Engineer: Which surface does this nanobody cover? Its target is a flavodoxin domain-containing protein from Chitinophaga, possibly just one domain of it.

Target: MHGIILYKSKYGATRQYATWLSEALQLPATDAEQVTTAQLAAADFLVLGSSIYIGKLMMKQWLEQHMAVLANKPLFLFLVTATRGDDKQEKLNGYIQHNVPAALLRGIHPYFFPGRICYPKLSVIDKLKIRLGSAVARLCRKPLNISDFDLVQESNTTALVKDIQQFSNHLS

Starting nanobody: QLQLVESGGGLVQAGGSLRLSCTASGSTVRMGWFRQGPGKEREFVAVIIVDIGFTYYVDSVKGRFTISRDNAKNTLYLQMNSLKSEDTAVYYCAANEYWGRKFDYWGKGTRVTVSS

Predicted starting complex, target first:
Amino acid sequence: MHGIILYKSKYGATRQYATWLSEALQLPATDAEQVTTAQLAAADFLVLGSSIYIGKLMMKQWLEQHMAVLANKPLFLFLVTATRGDDKQEKLNGYIQHNVPAALLRGIHPYFFPGRICYPKLSVIDKLKIRLGSAVARLCRKPLNISDFDLVQESNTTALVKDIQQFSNHLS
Amino acid sequence: QLQLVESGGGLVQAGGSLRLSCTASGSTVRMGWFRQGPGKEREFVAVIIVDIGFTYYVDSVKGRFTISRDNAKNTLYLQMNSLKSEDTAVYYCAANEYWGRKFDYWGKGTRVTVSS
């Protein structure tokens, strides 16, 4: 069973989740913009990771461009969000409804992973990131703040890992 | 073996309403409704993802049909409003115990007839 993890991220949290999933599942992970048509065609299933920024999936355009090949494959989608509030799940379901191409909606299984920072604070942080370094610098040596990682935890991937393992065993 | 038992079908006048039920014998990750009209192939109607409540409908029923689930009773519903003669069909409950490409388990169906 050959799967591939593809991600599209602004701030690195989606990449971190993709890395944990890659390690747990022993699957390759790469940026969605770098995947080839041959790799997509060869994959038995796809794990797709996208951040949500200002109500839009970072992966939206990529999904639209590849809709034909995606509609024929099992898809596991994880969405990384800082969205919070009493109606959090209803908001998140709305993001799926408005951002995922209609051809994919009936067969997609979305998962929601906490991100690093709330949406309003990300706008401020975008203006500050020249001073504080890139998400890569944060990952490599010195996180800006220990609380920046409190929501991004490996344990958040457990349900998705379990579901993919069960799926792979049924197809073996 | 997951088992699905539908109920609630019947005869109803055009413009009327009907609610279908489907009780599952075990846990599910995804449940949905399909229908097969006279002389037609089976078609998708609606789906719900159990853990997050995400729903999706075929265009022909949007705004008229509502899929929902009672988690405590392990029961799926389809509220059908503003019924049309084109909605006449046998309605099938479908479910997955584990994620997969297609629905693995199917009910026997419940007949809905919409008269003019």

Analyst: It covers a patch of helices and strands. Binder I52, F54 and Y56 lie along helical target residues from Q89 to R106, I49 and W99 meet the strand carrying target H109, and Y98 reaches target Q166 and H170. All structures and binding outcomes here are computed estimates, with nothing measured. Numbering is sequential along each chain, not by an antibody scheme, and mutations are always in the binder.

Engineer: What does W99→H + R101→S + K102→D do?

Analyst: Predicted affinity is higher, so this becomes the template, the best design so far and the base for further mutations. Binder H99 stays against target H109 and trades the tryptophan's contact with target F76 for one with D163. S101 only grazes the target, and D102 has no stable partner. Binder R30 gains a hydrogen bond to the target G107 backbone. A smaller, polar residue may suit the acidic D163, but the three mutations share the credit.

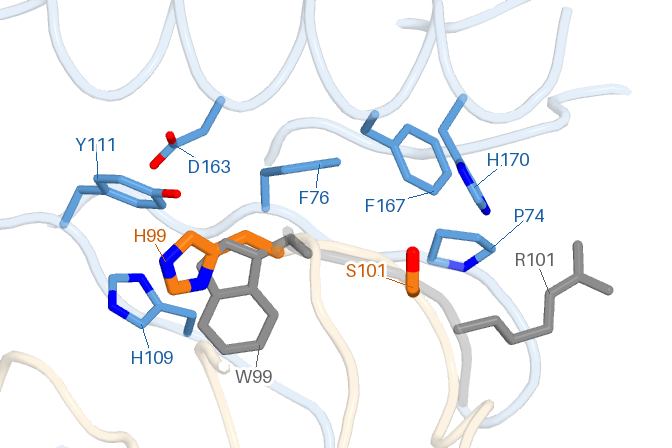
W99→H and R101→S near target F76, H109 and D163, with old side chains gray, new ones orange and target residues blue. These views use one predicted model apiece and draw its polar contacts as dashes; a bond that most other predictions lack is treated as absent in the text.

Engineer: And Y56→H + E97→R?

Analyst: This variant is superior by the score and becomes the template. Binder H56 keeps the contact with target L105 but releases R106, which binder F34 now touches. Position 97 has no lasting contact before or after, so the contacts leave the gain unexplained.

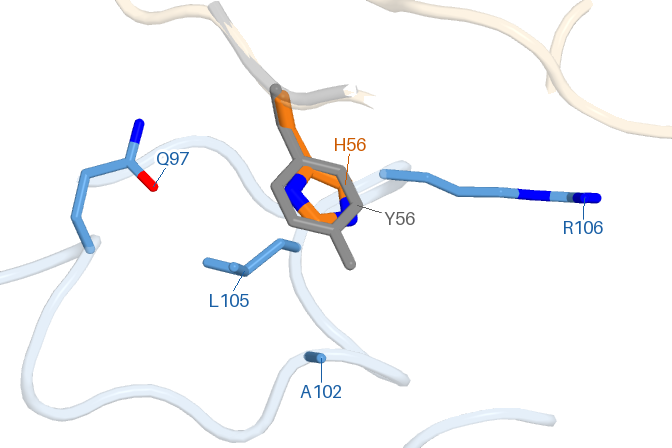
Y56→H beside target L105 and R106.

Engineer: How about I52→F + F54→R + H56→Y + H99→W?

Analyst: It is far less likely to bind, by the model. The nanobody docks differently: its residue 99 leaves target H109 and D163 for L92, N93, I96 and P110, and its residue 52 loses a backbone hydrogen bond to target N93. The new contacts apparently do not make up for the old arrangement.

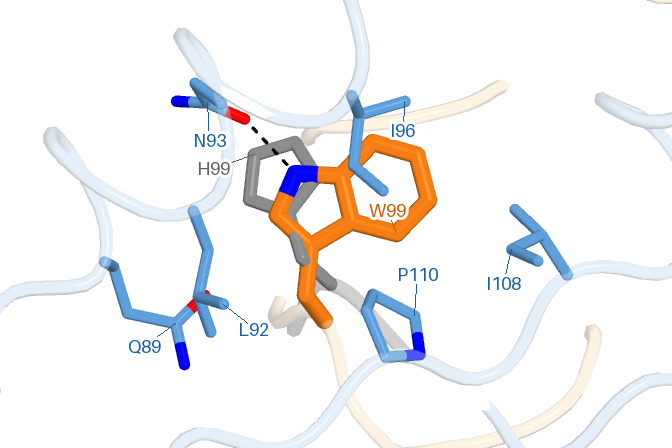
H99→W near target L92, N93 and I96, with the old binder laid onto the new pose.

Engineer: What comes of I49→V + F54→I + H56→Y?

Analyst: Predicted affinity is much lower. The shorter V49 loses target H109 and only brushes P110. Binder I54 moves from target I96, Q97 and L105 toward P110 and F112, while Y56 takes over I96. The hydrogen bonds from binder I52 to target N93 and from binder H99 to target H109 disappear, which may outweigh the new packing.

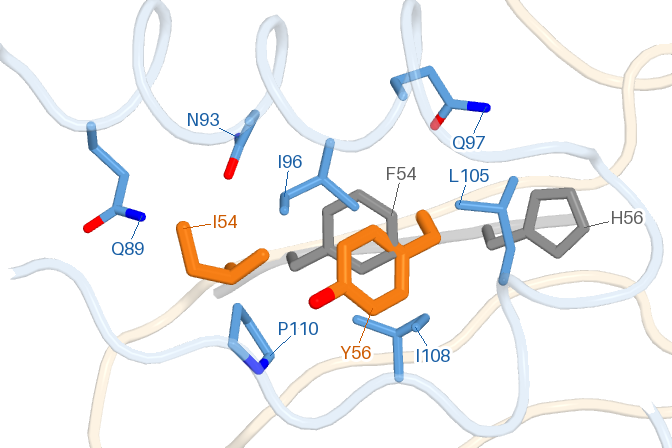
F54→I and H56→Y among target N93, I96, L105 and P110.

Engineer: And I49→F + F54→R + H99→W + S101→R?

Analyst: These are expected to hurt badly. The model finds no reliable placement, so the new contacts are unknown. In the template, I49 and H99 both rest on target H109, and enlarging both may crowd it.

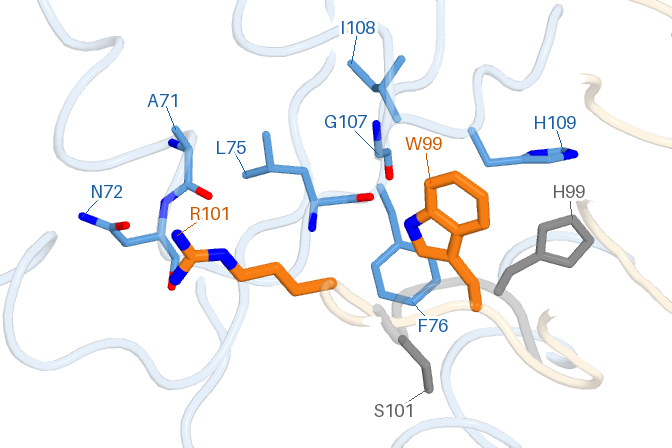
H99→W and S101→R laid onto the template's pose, near target F76 and H109.

Engineer: What about R30→N + I49→T?

Analyst: The pair is far inferior by the score. T49 still touches target H109, but N30 loses the arginine's hydrogen bond to the target G107 backbone, plausibly for lack of reach. Binder F34 also leaves target R106, and binder I52 loses its bond to target N93.

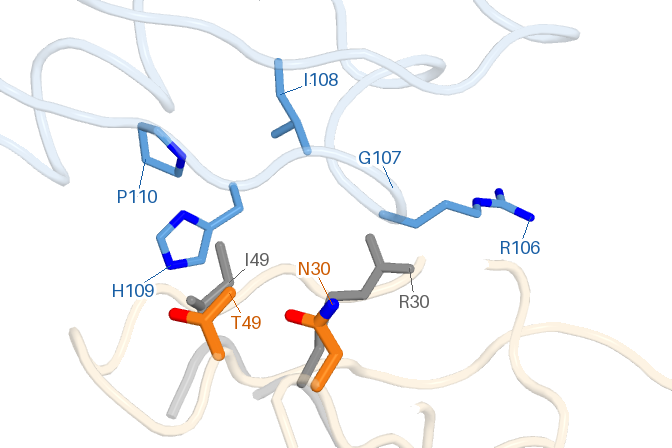
I49→T and R30→N by target G107, H109 and P110.

Engineer: How does H99→Y + G100→V fare?

Analyst: It is expected to reduce affinity sharply. Y99 lies against target H109, Y111 and D163 but lacks the histidine's hydrogen bond to H109. V100 settles on target F167, which the glycine only skims. The added packing seems a poor exchange for that bond and for glycine's flexibility.

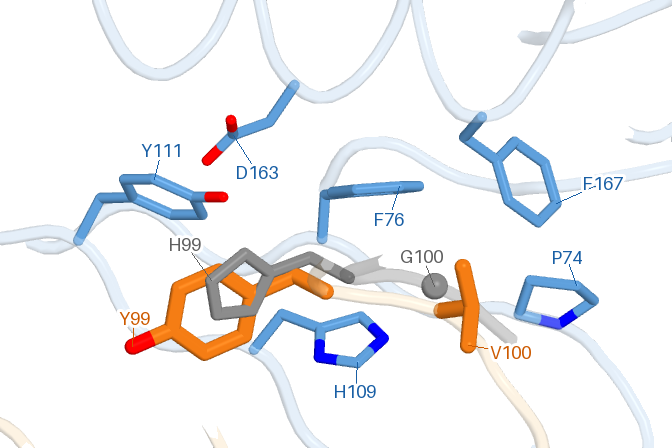
H99→Y and G100→V near target H109, Y111, D163 and F167.

Engineer: What happens with D51→A + H56→Y + H99→F?

Analyst: Predicted affinity is far lower. Binder D51 and H99 each hydrogen-bond to target H109, which the alanine and phenylalanine side chains cannot do. F99 adds contact with target F76, Y56 regains target R106, and the binder G100 backbone bonds to H109, but these seem not to compensate. Binder R30 also loses target G107.

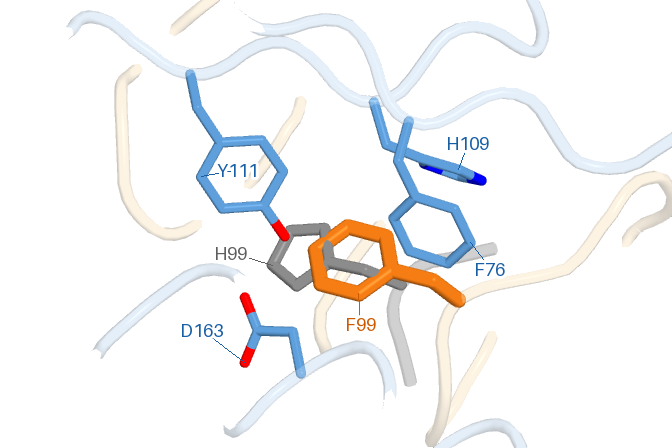
H99→F among target F76, H109, Y111 and D163.

Engineer: And D51→A + F54→I + H56→Y + H99→N?

Analyst: This combination is expected to enhance affinity, and it becomes the template. Positions 51 and 99 again give up their bonds to target H109, but N99 now hydrogen-bonds to target Y111 and D163, partners that suit a small amide. I54 moves onto the hydrophobic target residues L92 and F112. Y56 lies across target I96, L105 and I108 and bonds to the backbone of the latter two. Binder R30 also bonds to the I108 backbone.

Three of these mutations appear in earlier variants with much lower predicted affinity, so context matters. Only N99 is new, but no variant tests it alone.

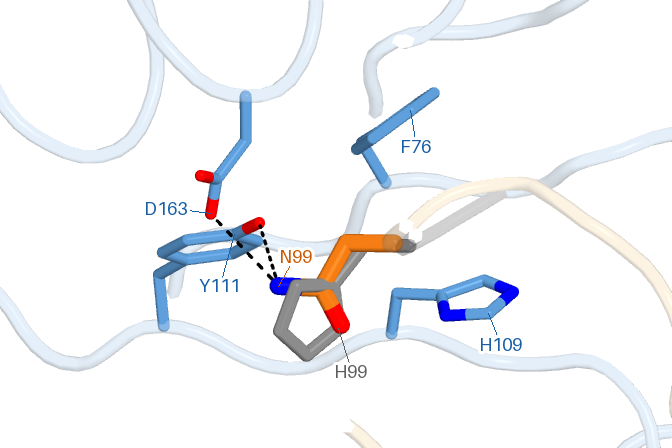
H99→N among target F76, H109, Y111 and D163.

Engineer: What does I52→Q + Y98→F + D102→E + F103→L do?

Analyst: Binding is much less likely, by the model, and no placement is trustworthy. In the template, I52 rests on target F112, Y98 meets target Q166 and H170, and D102 forms a salt bridge with target R106, which binder F103 also touches. Disturbing any of these could be responsible.

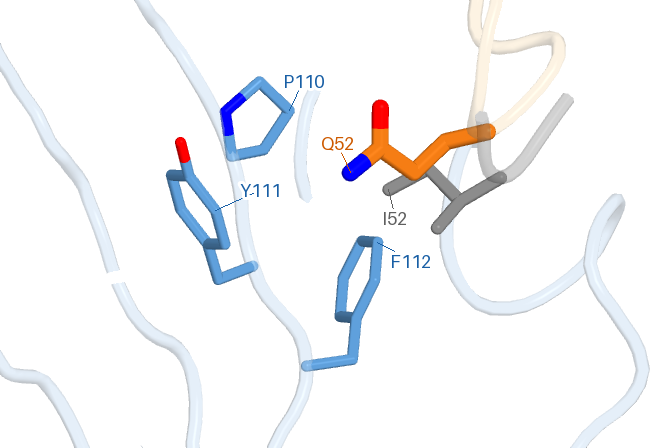
I52→Q near target P110, Y111 and F112.

Engineer: How about R30→Y + I49→M?

Analyst: That is far inferior by the score, with no dependable pose. The template's R30 hydrogen-bonds to the backbone of target R106 and I108, and its I49 sits on target P110. Tyrosine probably cannot reproduce the way arginine donates hydrogen bonds to neighboring carbonyls, though the methionine may contribute too.

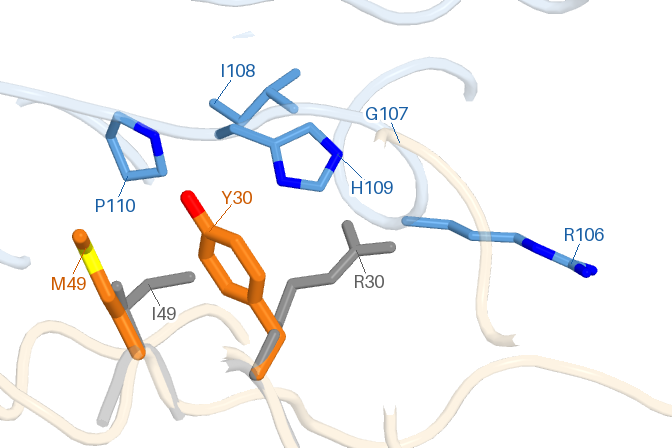
R30→Y and I49→M laid onto the template's pose, by target R106, I108 and P110.

Engineer: And I49→W + G53→K + N96→T + G100→W?

Analyst: They are expected to hurt greatly, and the model cannot settle on a pose. Binder G53 and G100 make backbone hydrogen bonds to target Q89 and H109, respectively, in the template. Large side chains may keep those loops from coming so close.

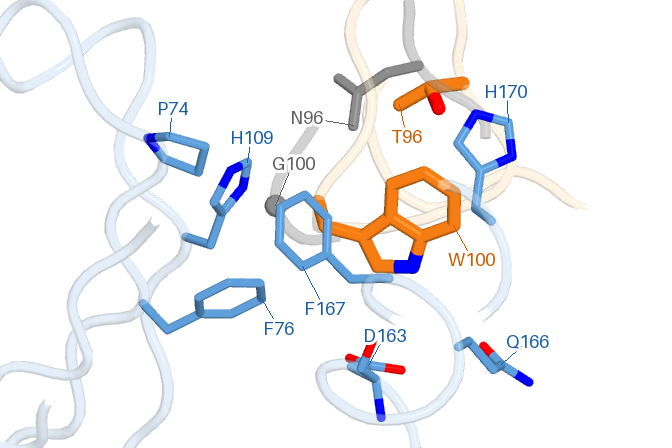
G100→W and N96→T near target F76, H109 and F167.

Engineer: What follows from I54→R + G100→V + S101→R + F103→Y?

Analyst: Predicted affinity is much lower, and the docking is uncertain. R54 would put a charge where isoleucine meets target L92 and F112. The mutations also replace G100 and S101, whose backbones both bond to target H109. Either disruption could matter.

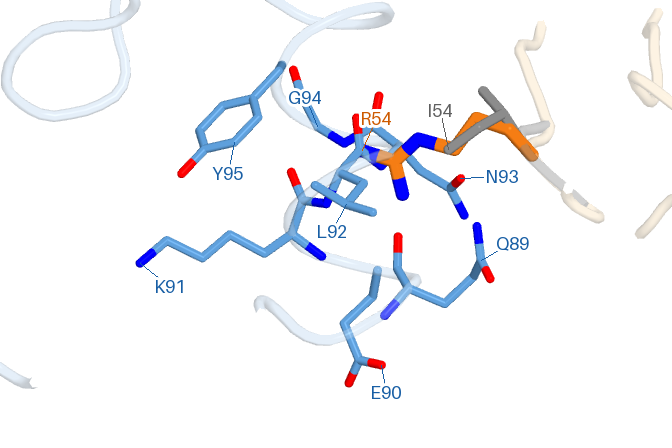
I54→R laid onto the template's pose, near target Q89, L92 and N93.

Engineer: What about G53→S + T55→N + Y56→I?

Analyst: By the score, it is far inferior. S53 loses the backbone bond to target Q89, and N55 loses the threonine's bonds to target N93. I56 still touches target I96 and L105 but has no hydroxyl to bond with the target backbone. This suggests that hydrophobic contact alone is not enough along this stretch.

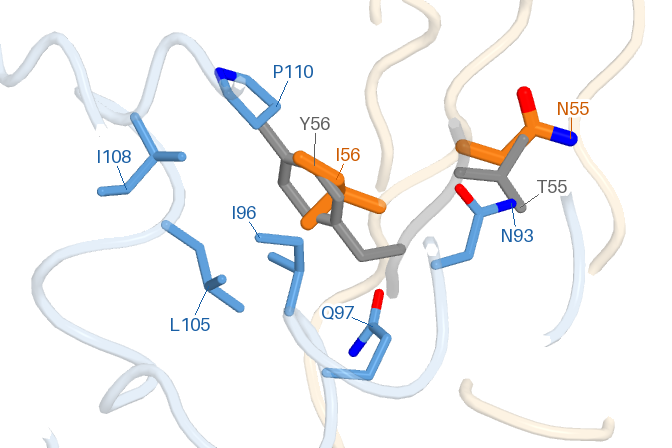
Y56→I and T55→N by target N93, I96, L105 and I108.

Engineer: And G53→L + Y56→I + Y98→T?

Analyst: This variant is far less likely to bind, by the model. There is no credible pose to inspect, but it again removes the glycine and the Y56 hydroxyl, along with the ring that lies against target Q166 and H170.

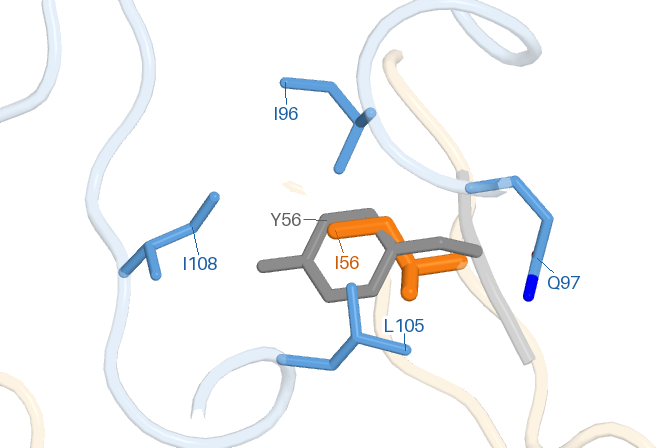
Y56→I laid onto the template's pose, beside target I96, L105 and I108.

Engineer: How does R30→Q + Y98→L + S101→M do?

Analyst: It is expected to reduce affinity greatly, and its placement is unresolved. Glutamine is shorter than arginine and neutral, so it may miss the backbone of target R106 and I108. That cannot be separated from losing the Y98 ring or enlarging S101 beside target H109.

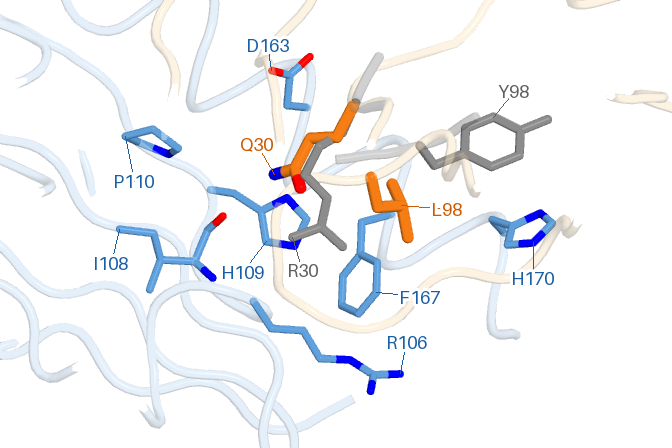
R30→Q and Y98→L laid onto the template's pose, near target R106, I108 and H170.

Engineer: What about A51→E + I54→F + N99→W + S101→Y?

Analyst: Predicted affinity is far lower. The pose shifts, and F54 and W99 largely resume their starting contacts. F54 leaves target L92 and F112 for N93, I96 and Q97, while W99 takes target F76 and H109 in place of Y111 and D163. Y101 swaps target H109 for A71, N72 and P74, and E51 finds no steady partner. The larger rings may favor the older fit.

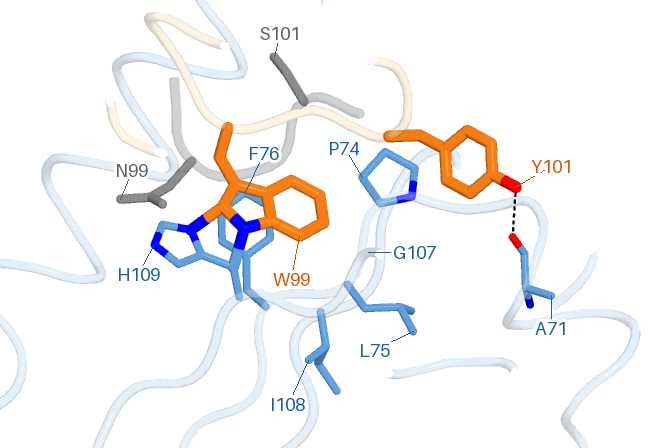
N99→W and S101→Y near target A71, P74, F76 and H109.

Engineer: And G53→S + F103→Y?

Analyst: These modest mutations are expected to hurt badly. Y103 keeps its contact with target R106 and adds a hydrogen bond to that residue's backbone, but S53 again loses the bond to target Q89. The repeated loss points toward the glycine, although neither mutation is tested alone.

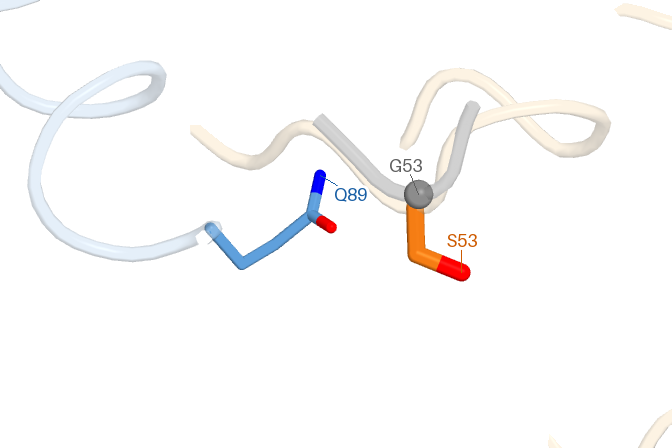
G53→S beside target Q89.

Engineer: Which design comes out best overall?

Analyst: The template that carries D51→A + F54→I + E97→R + W99→N + R101→S + K102→D relative to the start, with Y56 restored. Its predicted affinity is far higher than the starting nanobody's, and its interface is modelled with confidence.

Final nanobody: QLQLVESGGGLVQAGGSLRLSCTASGSTVRMGWFRQGPGKEREFVAVIIVAIGITYYVDSVKGRFTISRDNAKNTLYLQMNSLKSEDTAVYYCAANRYNGSDFDYWGKGTRVTVSS

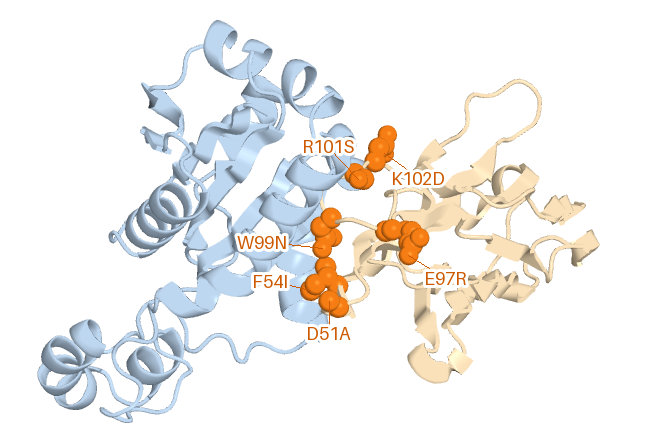
The final complex, with the target pale blue, the binder pale orange and side chains that differ from the start as orange spheres.

Engineer: So what does this target want from a binder?

Analyst: The predictions favor close backbone hydrogen bonding supported by well-placed side chains, though each preference is inferred from grouped mutations. On the binder, they favor aliphatic I52 and I54 at the target's L92 and F112 patch, I49 on target P110, and T55 bonding to target N93. Binder Y56 offers both a ring and a hydroxyl around target L105 and I108, and the long R30 reaches the target backbone nearby. A small, polar N99 suits target Y111 and D163, acidic D102 and aromatic F103 engage target R106, and aromatic Y98 covers target Q166 and H170.

The predictions also favor keeping binder G53, G100 and S101 small, since their backbones bond to target Q89 and H109. They argue against replacing binder R30 or I49, putting arginine at 54, or placing a large aromatic side chain at 99.